Interviewer: The target is the pectinesterase inhibitor from kiwifruit, Actinidia deliciosa: ENHLISEICPKTRNPSLCLQALESDPRSASKDLKGLGQFSIDIAQASAKQTSKIIASLTNQATDPKLKGRYETCSENYADAIDSLGQAKQFLTSGDYNSLNIYASAAFDGAGTCEDSFEGPPNIPTQLHQADLKLEDLCDIVLVISNLLPGS

The starting design is an 84-residue minibinder: SEDEEEAREELRRFIRKAKELKERAKRYKMSAEDFVEALAIMYRGASRLRRLAEEGLSEEEREEILERIREEAKKMVKEVEEAQ

This is the structural model for those sequences.
């Protein structure tokens, strides 16, 4: 059992998801806080990339111009989130934990902006709504870890 | 105008997201300087708001939008500072 995971996950917005994510690789049992941070960023980025593919599929299926516009907003924000998580990983590696915090928060905001573009009908598809919530919750894991790093 | 109305809608959405960022900054103890940088990143990503402000609005309308952003940001920065 990794004591760090039991310290991190209760502080997150979704402790169950946090446990699932961080324990998805048995090697997490031996990771230090920085290693868990790198892993959490990788998971968040993979989720964002998967969601970007979902958005592309939804865009191809859509005939309503309003819906296509909303999917375009989502596509841009997920591309930005993927880039921000890449930068967050670089900052984690270099020990710039303040910038890690900033860029993980930027990725969090990408999912939220996608979600918020659906003000009024047509409503956000359930699959995309769930993906937005998932990325926010995964980025929250990164944020919790970023806040613990100065004190580790 | 239609562009002005659309820009005001985008501004409201930006301010709502910025207030959410402010609360995260307080929760994760981001410094005021880091919060300002995070807001700048958020504004750079607000492509629709920036395009409307730069291309769709008069100089007066654009300056009004920017001044409202600066005013709200000052309030939020003070809140982040006070939470430290």
């Amino acid at each position: 059992e990794n004591h760090l995971i039991s310290e991190i996950c209760p502080k997150t917005r979704n402790p169950s998801l946090c446990l699932q994510a961080l324990e998805s690789d048995p090697r997490s049992a031996s990771k230090d806080l920085k290693g868990l941070g790198q892993f959490s960023i990788d998971i968040a980025q993979a989720s964002a990339k998967q969601t970007s593919k979902i958005i592309a599929s939804l865009t191809n299926q859509a005939t309503d111009p309003k819906l296509k516009g909303r999917y375009e907003t989502c596509s841009e924000n997920y591309a930005d989130a993927i880039d921000s998580l890449g930068q967050a990983k670089q900052f984690l590696t270099s020990g710039d934990y303040n910038s890690l915090n900033i860029y993980a928060s930027a990725a969090f905001d990408g999912a939220g902006t996608c979600e918020d573009s659906f003000e009024g009908p047509p409503n956000i598809p359930t699959q995309l709504h769930q993906a937005d919530l998932k990325l926010e919750d995964l980025c929250d894991i990164v944020l919790v870890i970023s806040n613990l790093l100065p004190g580790s | 105008s239609e562009d002005e109305e659309e820009a005001r809608e985008e501004l409201r959405r930006f301010i709502r997201k910025a207030k959410e960022l402010k609360e995260r900054a307080k929760r994760y103890k981001m410094s005021a300087e880091d919060f300002v940088e995070a807001l700048a990143i958020m504004y750079r990503g607000a492509s629709r708001l920036r395009r409307l402000a730069e291309e769709g609005l008069s100089e007066e309308e654009r300056e009004e939008i920017l001044e409202r952003i600066r005013e709200e940001a000052k309030k939020m920065v003070k809140e982040v500072e006070e939470a430290q």

Where do they meet?

Designer: On a mostly helical face of the target. Binder helix 1 lays basic side chains against the target's acidic D109, D116 and E119, and a tyrosine against its L143 and V144. Helix 2 covers target I102 and Y103. All structures and binding outcomes here are computed, not measured. Each design is compared with the baseline, the best one so far.

Interviewer: The first design mutates the binder with I15->F, L21->Y and D34->Q. I15 has no stable target contact, L21 grazes target S105 and D109, and D34 rests on target I102. Do these mutations compromise recognition?

Designer: Yes, predicted recognition is severely compromised, so the starting design stays. No reliable bound arrangement emerges. Larger aromatic rings may crowd the fold or the interface, but I can't single out one mutation.

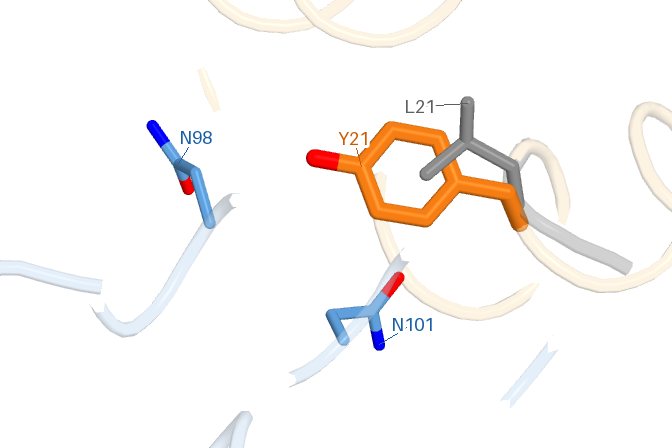
Binder L21->Y near target N98 and N101, with the old binder overlaid on the new pose, the old side chain gray, the new one orange and target residues blue. The close-ups each come from a single predicted structure, whose polar contacts are dashed; the text counts only contacts that most of the models share.

Interviewer: Binder I41 sits against target Y103. If we swap in I41->L, does the binder hold on any differently?

Designer: Yes, it is predicted to hold on better, and this becomes the baseline. L41 also meets target Y103, so the contacts don't explain the gain. Leucine generally suits a helix better than beta-branched isoleucine, which may help in this background.

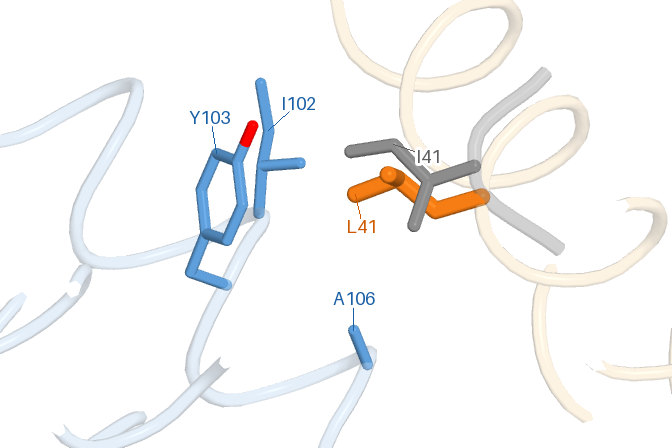
Binder I41->L beside target I102, Y103 and A106.

Interviewer: Binder R27 hydrogen-bonds to the backbone of target K11. Y28 hydrogen-bonds to target D140 and lies against target L143, V144 and N147, while D34 touches target I102. Do R27->Q, Y28->T and D34->H make a better or a worse binder?

Designer: A far worse one in the prediction, so they are dropped. Its placement is uncertain. Threonine probably cannot cover the patch that tyrosine does, though the other mutations may contribute.

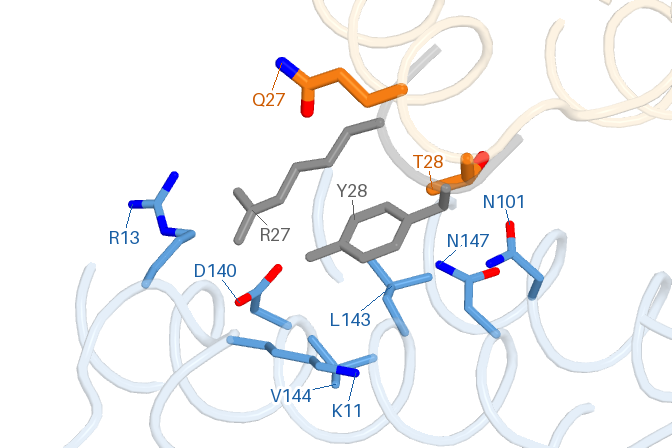
Binder Y28->T and R27->Q with target K11, D140, L143, V144 and N147.

Interviewer: S47, in binder helix 3, hydrogen-bonds to target E76. Does the S47->T variant bind more tightly than the baseline?

Designer: No, it is expected to bind less tightly, and serine stays. T47 has no lasting target contact, and binder K17 loses its salt bridge to target D116 while gaining contact with target T113. The added methyl may misalign the hydroxyl and shift the binder.

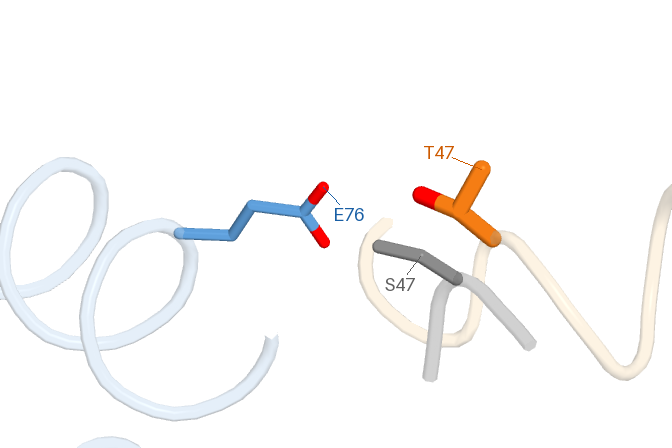
Binder S47->T beside target E76.

Interviewer: Binder Y28 bonds to target D140 and covers the patch around target L143. Does Y28->W alone compromise recognition?

Designer: Yes, modelled recognition falls sharply, so tyrosine stays. W28 still touches target V144 and N147, but no longer D140 or L143. New contacts elsewhere, including binder R51 with target E72, don't compensate. The site seems to need tyrosine's shape and hydroxyl, beyond simply an aromatic ring.

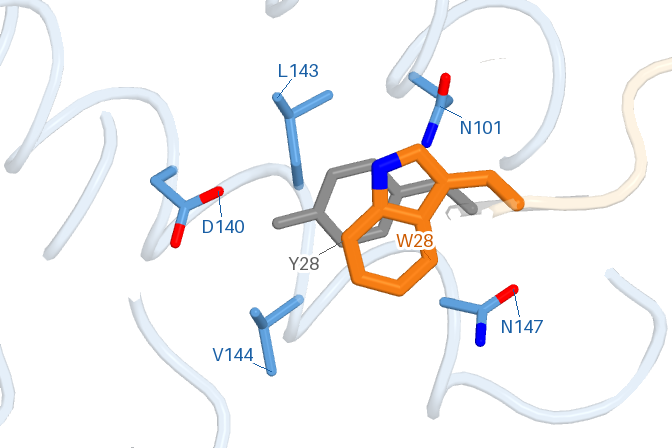
Binder Y28->W among target N101, D140, L143, V144 and N147.

Interviewer: Binder R27 bonds to the target's K11 backbone, L41 meets target Y103, and I69 has no regular partner on the target. With R27->K, L41->I and I69->L, does the hold change?

Designer: Not really; the predicted hold is about the same, and the baseline stands. K27 only brushes the target, and I41 still meets target Y103. The arginine's hydrogen bond looks dispensable, although combined effects could cancel.

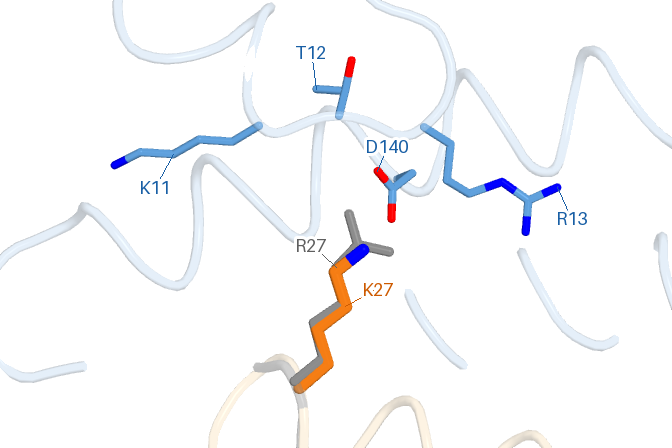
Binder R27->K near target K11, T12, R13 and D140.

Interviewer: Binder K17 forms a salt bridge with target D116, R24 engages target S105, F108 and D109, and D34 touches target I102. Do K17->Y, R24->Y and D34->H give a better or a worse binder?

Designer: A much worse one, by the prediction, and none is kept. The model cannot place it confidently. Removing both positive charges opposite an acidic surface is a plausible cause.

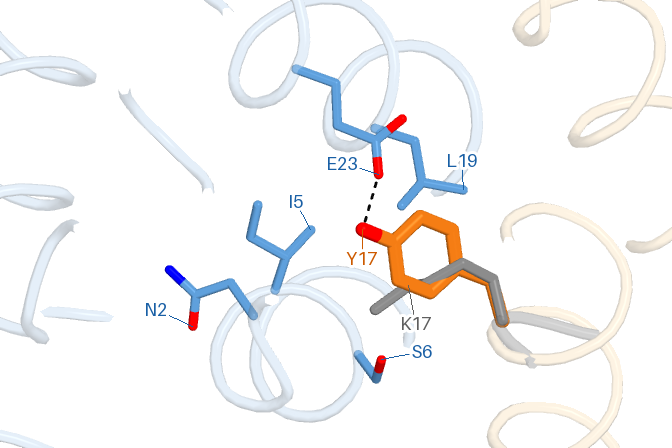
Binder K17->Y, with the old binder overlaid on the new pose, near target N2, I5, S6, L19 and E23.

Interviewer: Binder R16 pairs with target D116 and E119, R24 pairs with target D109, and M30, in a loop, lies on target N101 and I102. Does a design with R16->N, R24->K and M30->N bind more tightly?

Designer: No, its computed binding is far weaker, so the baseline remains. Its contacts are unknown. Losing a charge at 16 and a hydrophobic side chain at 30 could both matter.

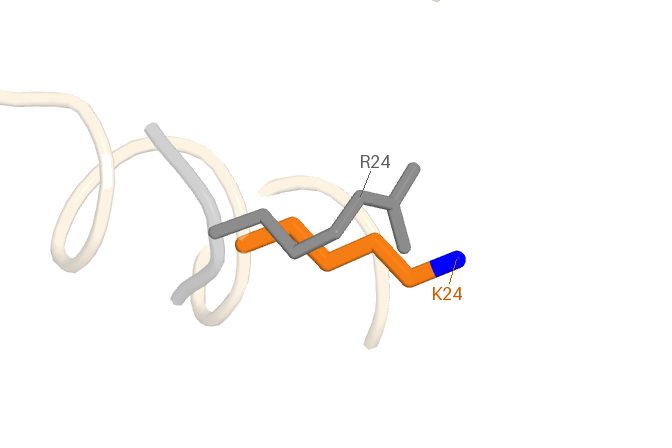
Binder R24->K, with the old binder overlaid on the new pose and no target residue close enough to draw.

Interviewer: Binder K17 touches target G112 as well as pairing with target D116. Does K17->R compromise recognition?

Designer: No, predicted recognition improves slightly, making this the baseline. R17 keeps those contacts and adds a salt bridge to target D109 and a hydrogen bond to the target's G112 backbone. Arginine's broad guanidinium group probably spans partners that lysine cannot reach together.

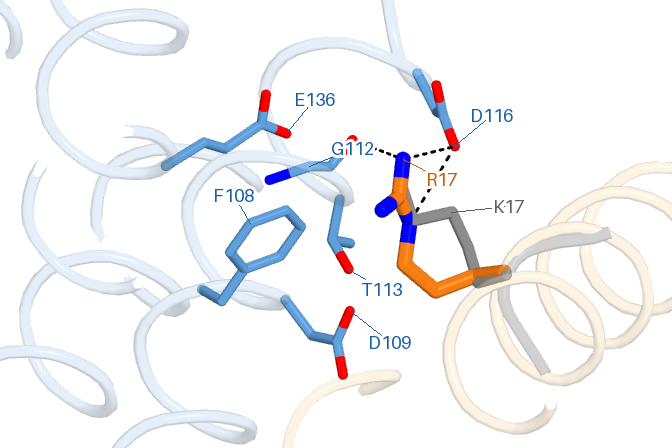
Binder K17->R with target D109, G112, T113 and D116.

Interviewer: R44, in binder helix 2, has no consistent target contact. If we swap in R44->S, is the hold any different?

Designer: Not really; it is modelled as much the same, and the mutation isn't kept. S44 has no regular partner either. Some contacts shift elsewhere, but this side chain seems to contribute little.

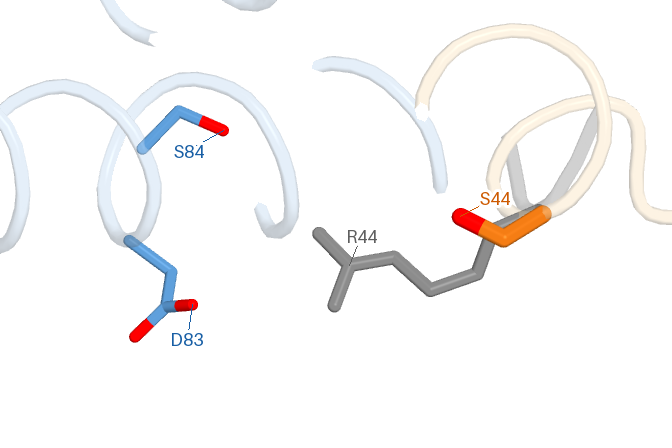
Binder R44->S near target D83 and S84.

Interviewer: Binder R17 bridges target D109 and D116, R27 bonds to target K11, and M30 covers target N101 and I102. Do R17->L, R27->L and M30->H make the binder better or worse?

Designer: Far worse in the prediction, so all are discarded. There is no trustworthy pose to inspect. Leucine cannot replace R17's salt bridges, but the change at 30 may also hurt.

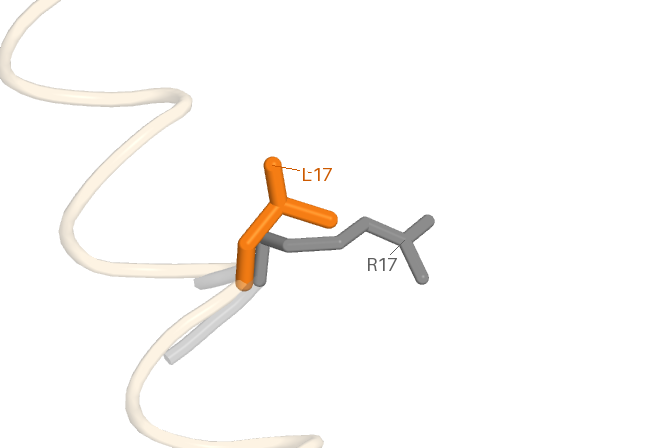
Binder R17->L, with the old binder overlaid on the new pose and no target residue within drawing range.

Interviewer: Binder R13 forms a salt bridge with target E119, R27 bonds to target K11, and M42 leans on target D109. With R13->K, R27->K and M42->L, is binding tighter than the baseline's?

Designer: Yes, it is predicted to be tighter, and all three enter the baseline. K13 touches target E119 without the salt bridge, K27 only skims the target, and L42 stays against target D109. Binder R24 gains contact with target L143. The helices may seat better, but no single mutation can take the credit.

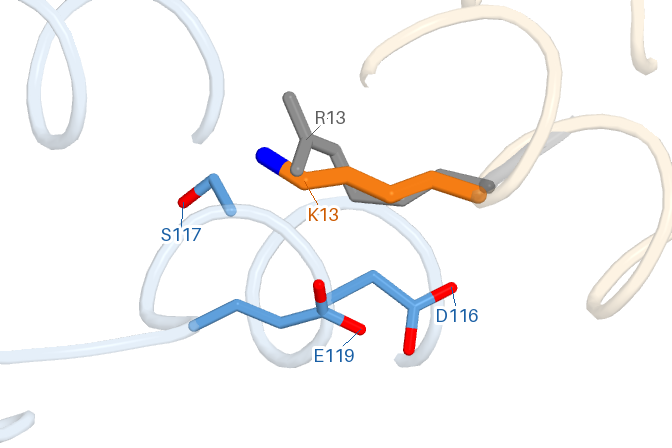
Binder R13->K beside target D116, S117 and E119.

Interviewer: Binder E37 rests on target I102, while K26 and M76 make no sustained target contact. Do K26->I, E37->I and M76->L compromise recognition?

Designer: No, computed recognition is essentially unaffected, and the baseline stays. I37 still meets target I102. Glutamate's carbon chain may already supply the packing needed there.

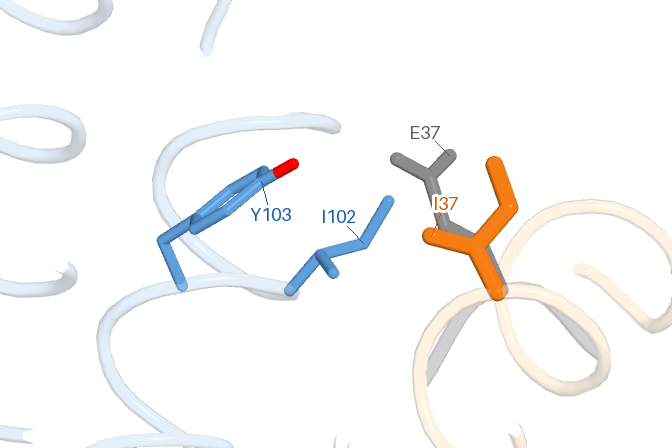
Binder E37->I beside target I102 and Y103.

Interviewer: Binder R24 hydrogen-bonds to target S105, pairs with target D109 and lies along target F108 and L143. Does R24->Q change the hold?

Designer: Not really; the expected hold is similar, and arginine stays. Q24 keeps the packing but loses the polar contacts, and binder R17 also loses target D109. Those salt bridges appear dispensable in this background.

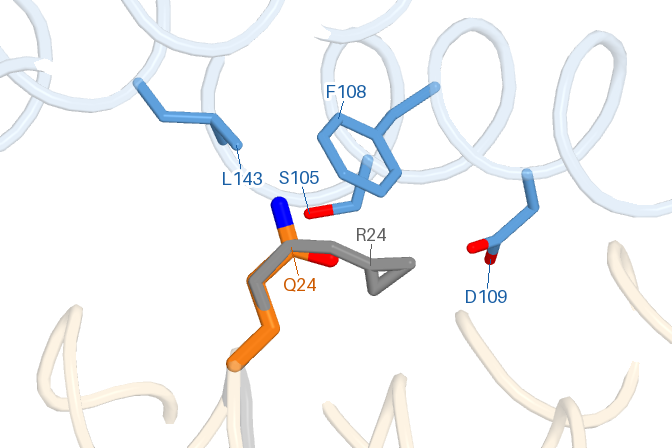
Binder R24->Q with target S105, F108, D109 and L143.

Interviewer: Binder L41 now touches target Y103 and A106. Does going back with L41->I make a better or a worse binder?

Designer: Neither; it is predicted to stay comparable, and leucine is retained. I41 keeps target Y103 but loses A106. Leucine's earlier advantage seems to depend on the surrounding sequence.

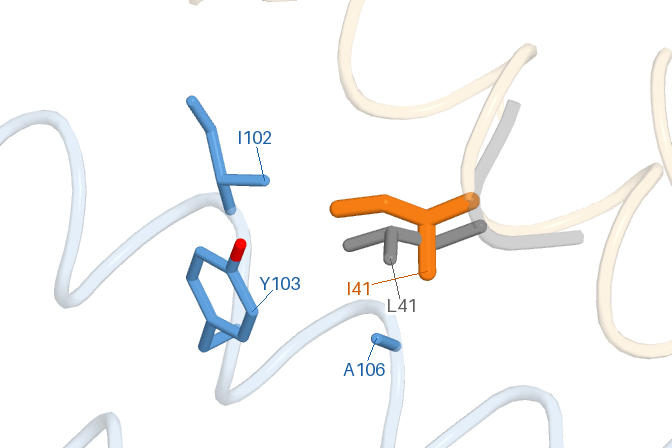
Binder L41->I beside target I102, Y103 and A106.

Interviewer: Binder K27 grazes target K11 and N147, D34 touches target I102, and the G45 backbone bonds to target N77. Do K27->L, D34->H and G45->H tighten binding?

Designer: No, modelled binding is about as tight, so the baseline holds. L27 brushes target N147, H34 meets target N98 and I102, and H45 rests on target D80. This tolerance suggests that the earlier losses involving H34 or L27 owe more to their accompanying mutations.

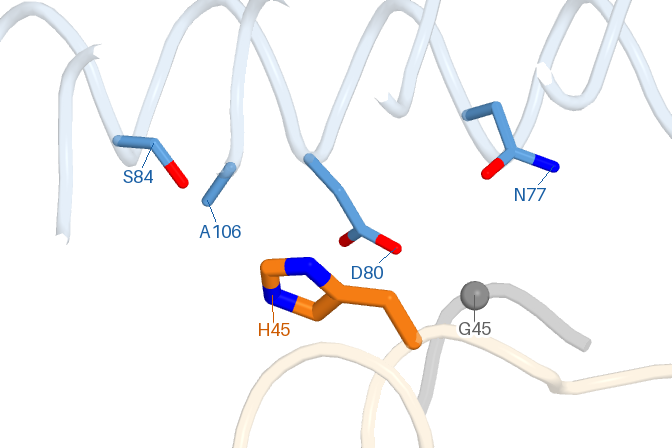
Binder G45->H near target N77, D80, S84 and A106.

Interviewer: Binder K13 touches target E119, E37 touches target I102, and R68 has no persistent target contact. Do K13->A, E37->I and R68->I compromise recognition?

Designer: No, predicted recognition hardly changes, and they aren't carried forward. A13 scarcely reaches target D116 and E119, while binder R44 picks up target D80 and S84. Either position 13 matters little or the new contacts compensate.

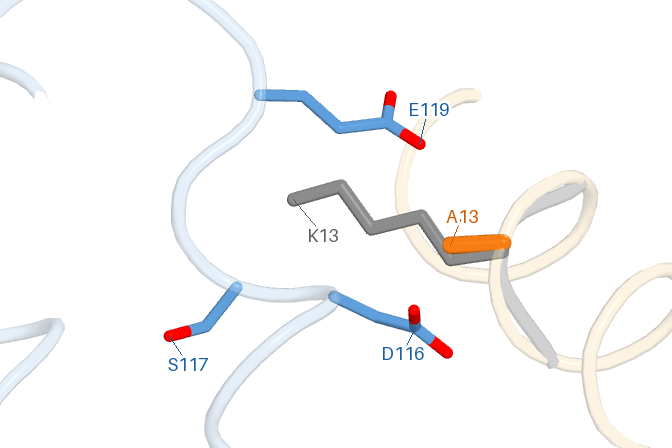
Binder K13->A near target D116, S117 and E119.

Interviewer: Which design ranks best overall?

Designer: The one carrying R13->K, K17->R, R27->K, I41->L and M42->L, with a confidently modelled interface and far better predicted binding than the start: SEDEEEAREELRKFIRRAKELKERAKKYKMSAEDFVEALALLYRGASRLRRLAEEGLSEEEREEILERIREEAKKMVKEVEEAQ

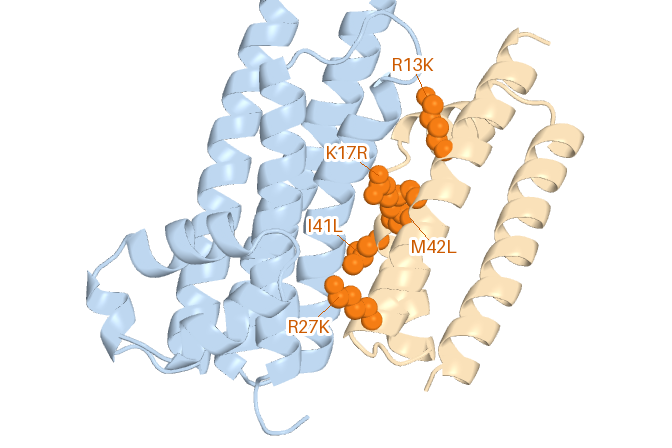
The final complex, with the target pale blue, the binder pale orange and side chains that differ from the start as orange spheres.

Interviewer: What does this target want from a binder?

Designer: The predictions most clearly favor tyrosine at binder position 28, bonding to target D140 while covering target L143 and V144, and serine at 47, bonding to target E76. They also favor positive charge along helix 1 facing target D109, D116 and E119, with arginine slightly ahead of lysine at 17.

On helix 2 they favor an aliphatic side chain at 41 against target Y103, with leucine matching or beating isoleucine. Leucine at 42 is supported only as part of a group. Binder positions 13, 27, 34, 37, 44 and 45 appear tolerant, and 24 accepts a glutamine that preserves its packing.

The predictions argue against tryptophan at 28, threonine at 47, and replacing several interface side chains at once when that strips the charge from 16 or 17. Aromatics at 15 and 21 and polar replacements for binder M30 are also suspect, though they appear only in combinations.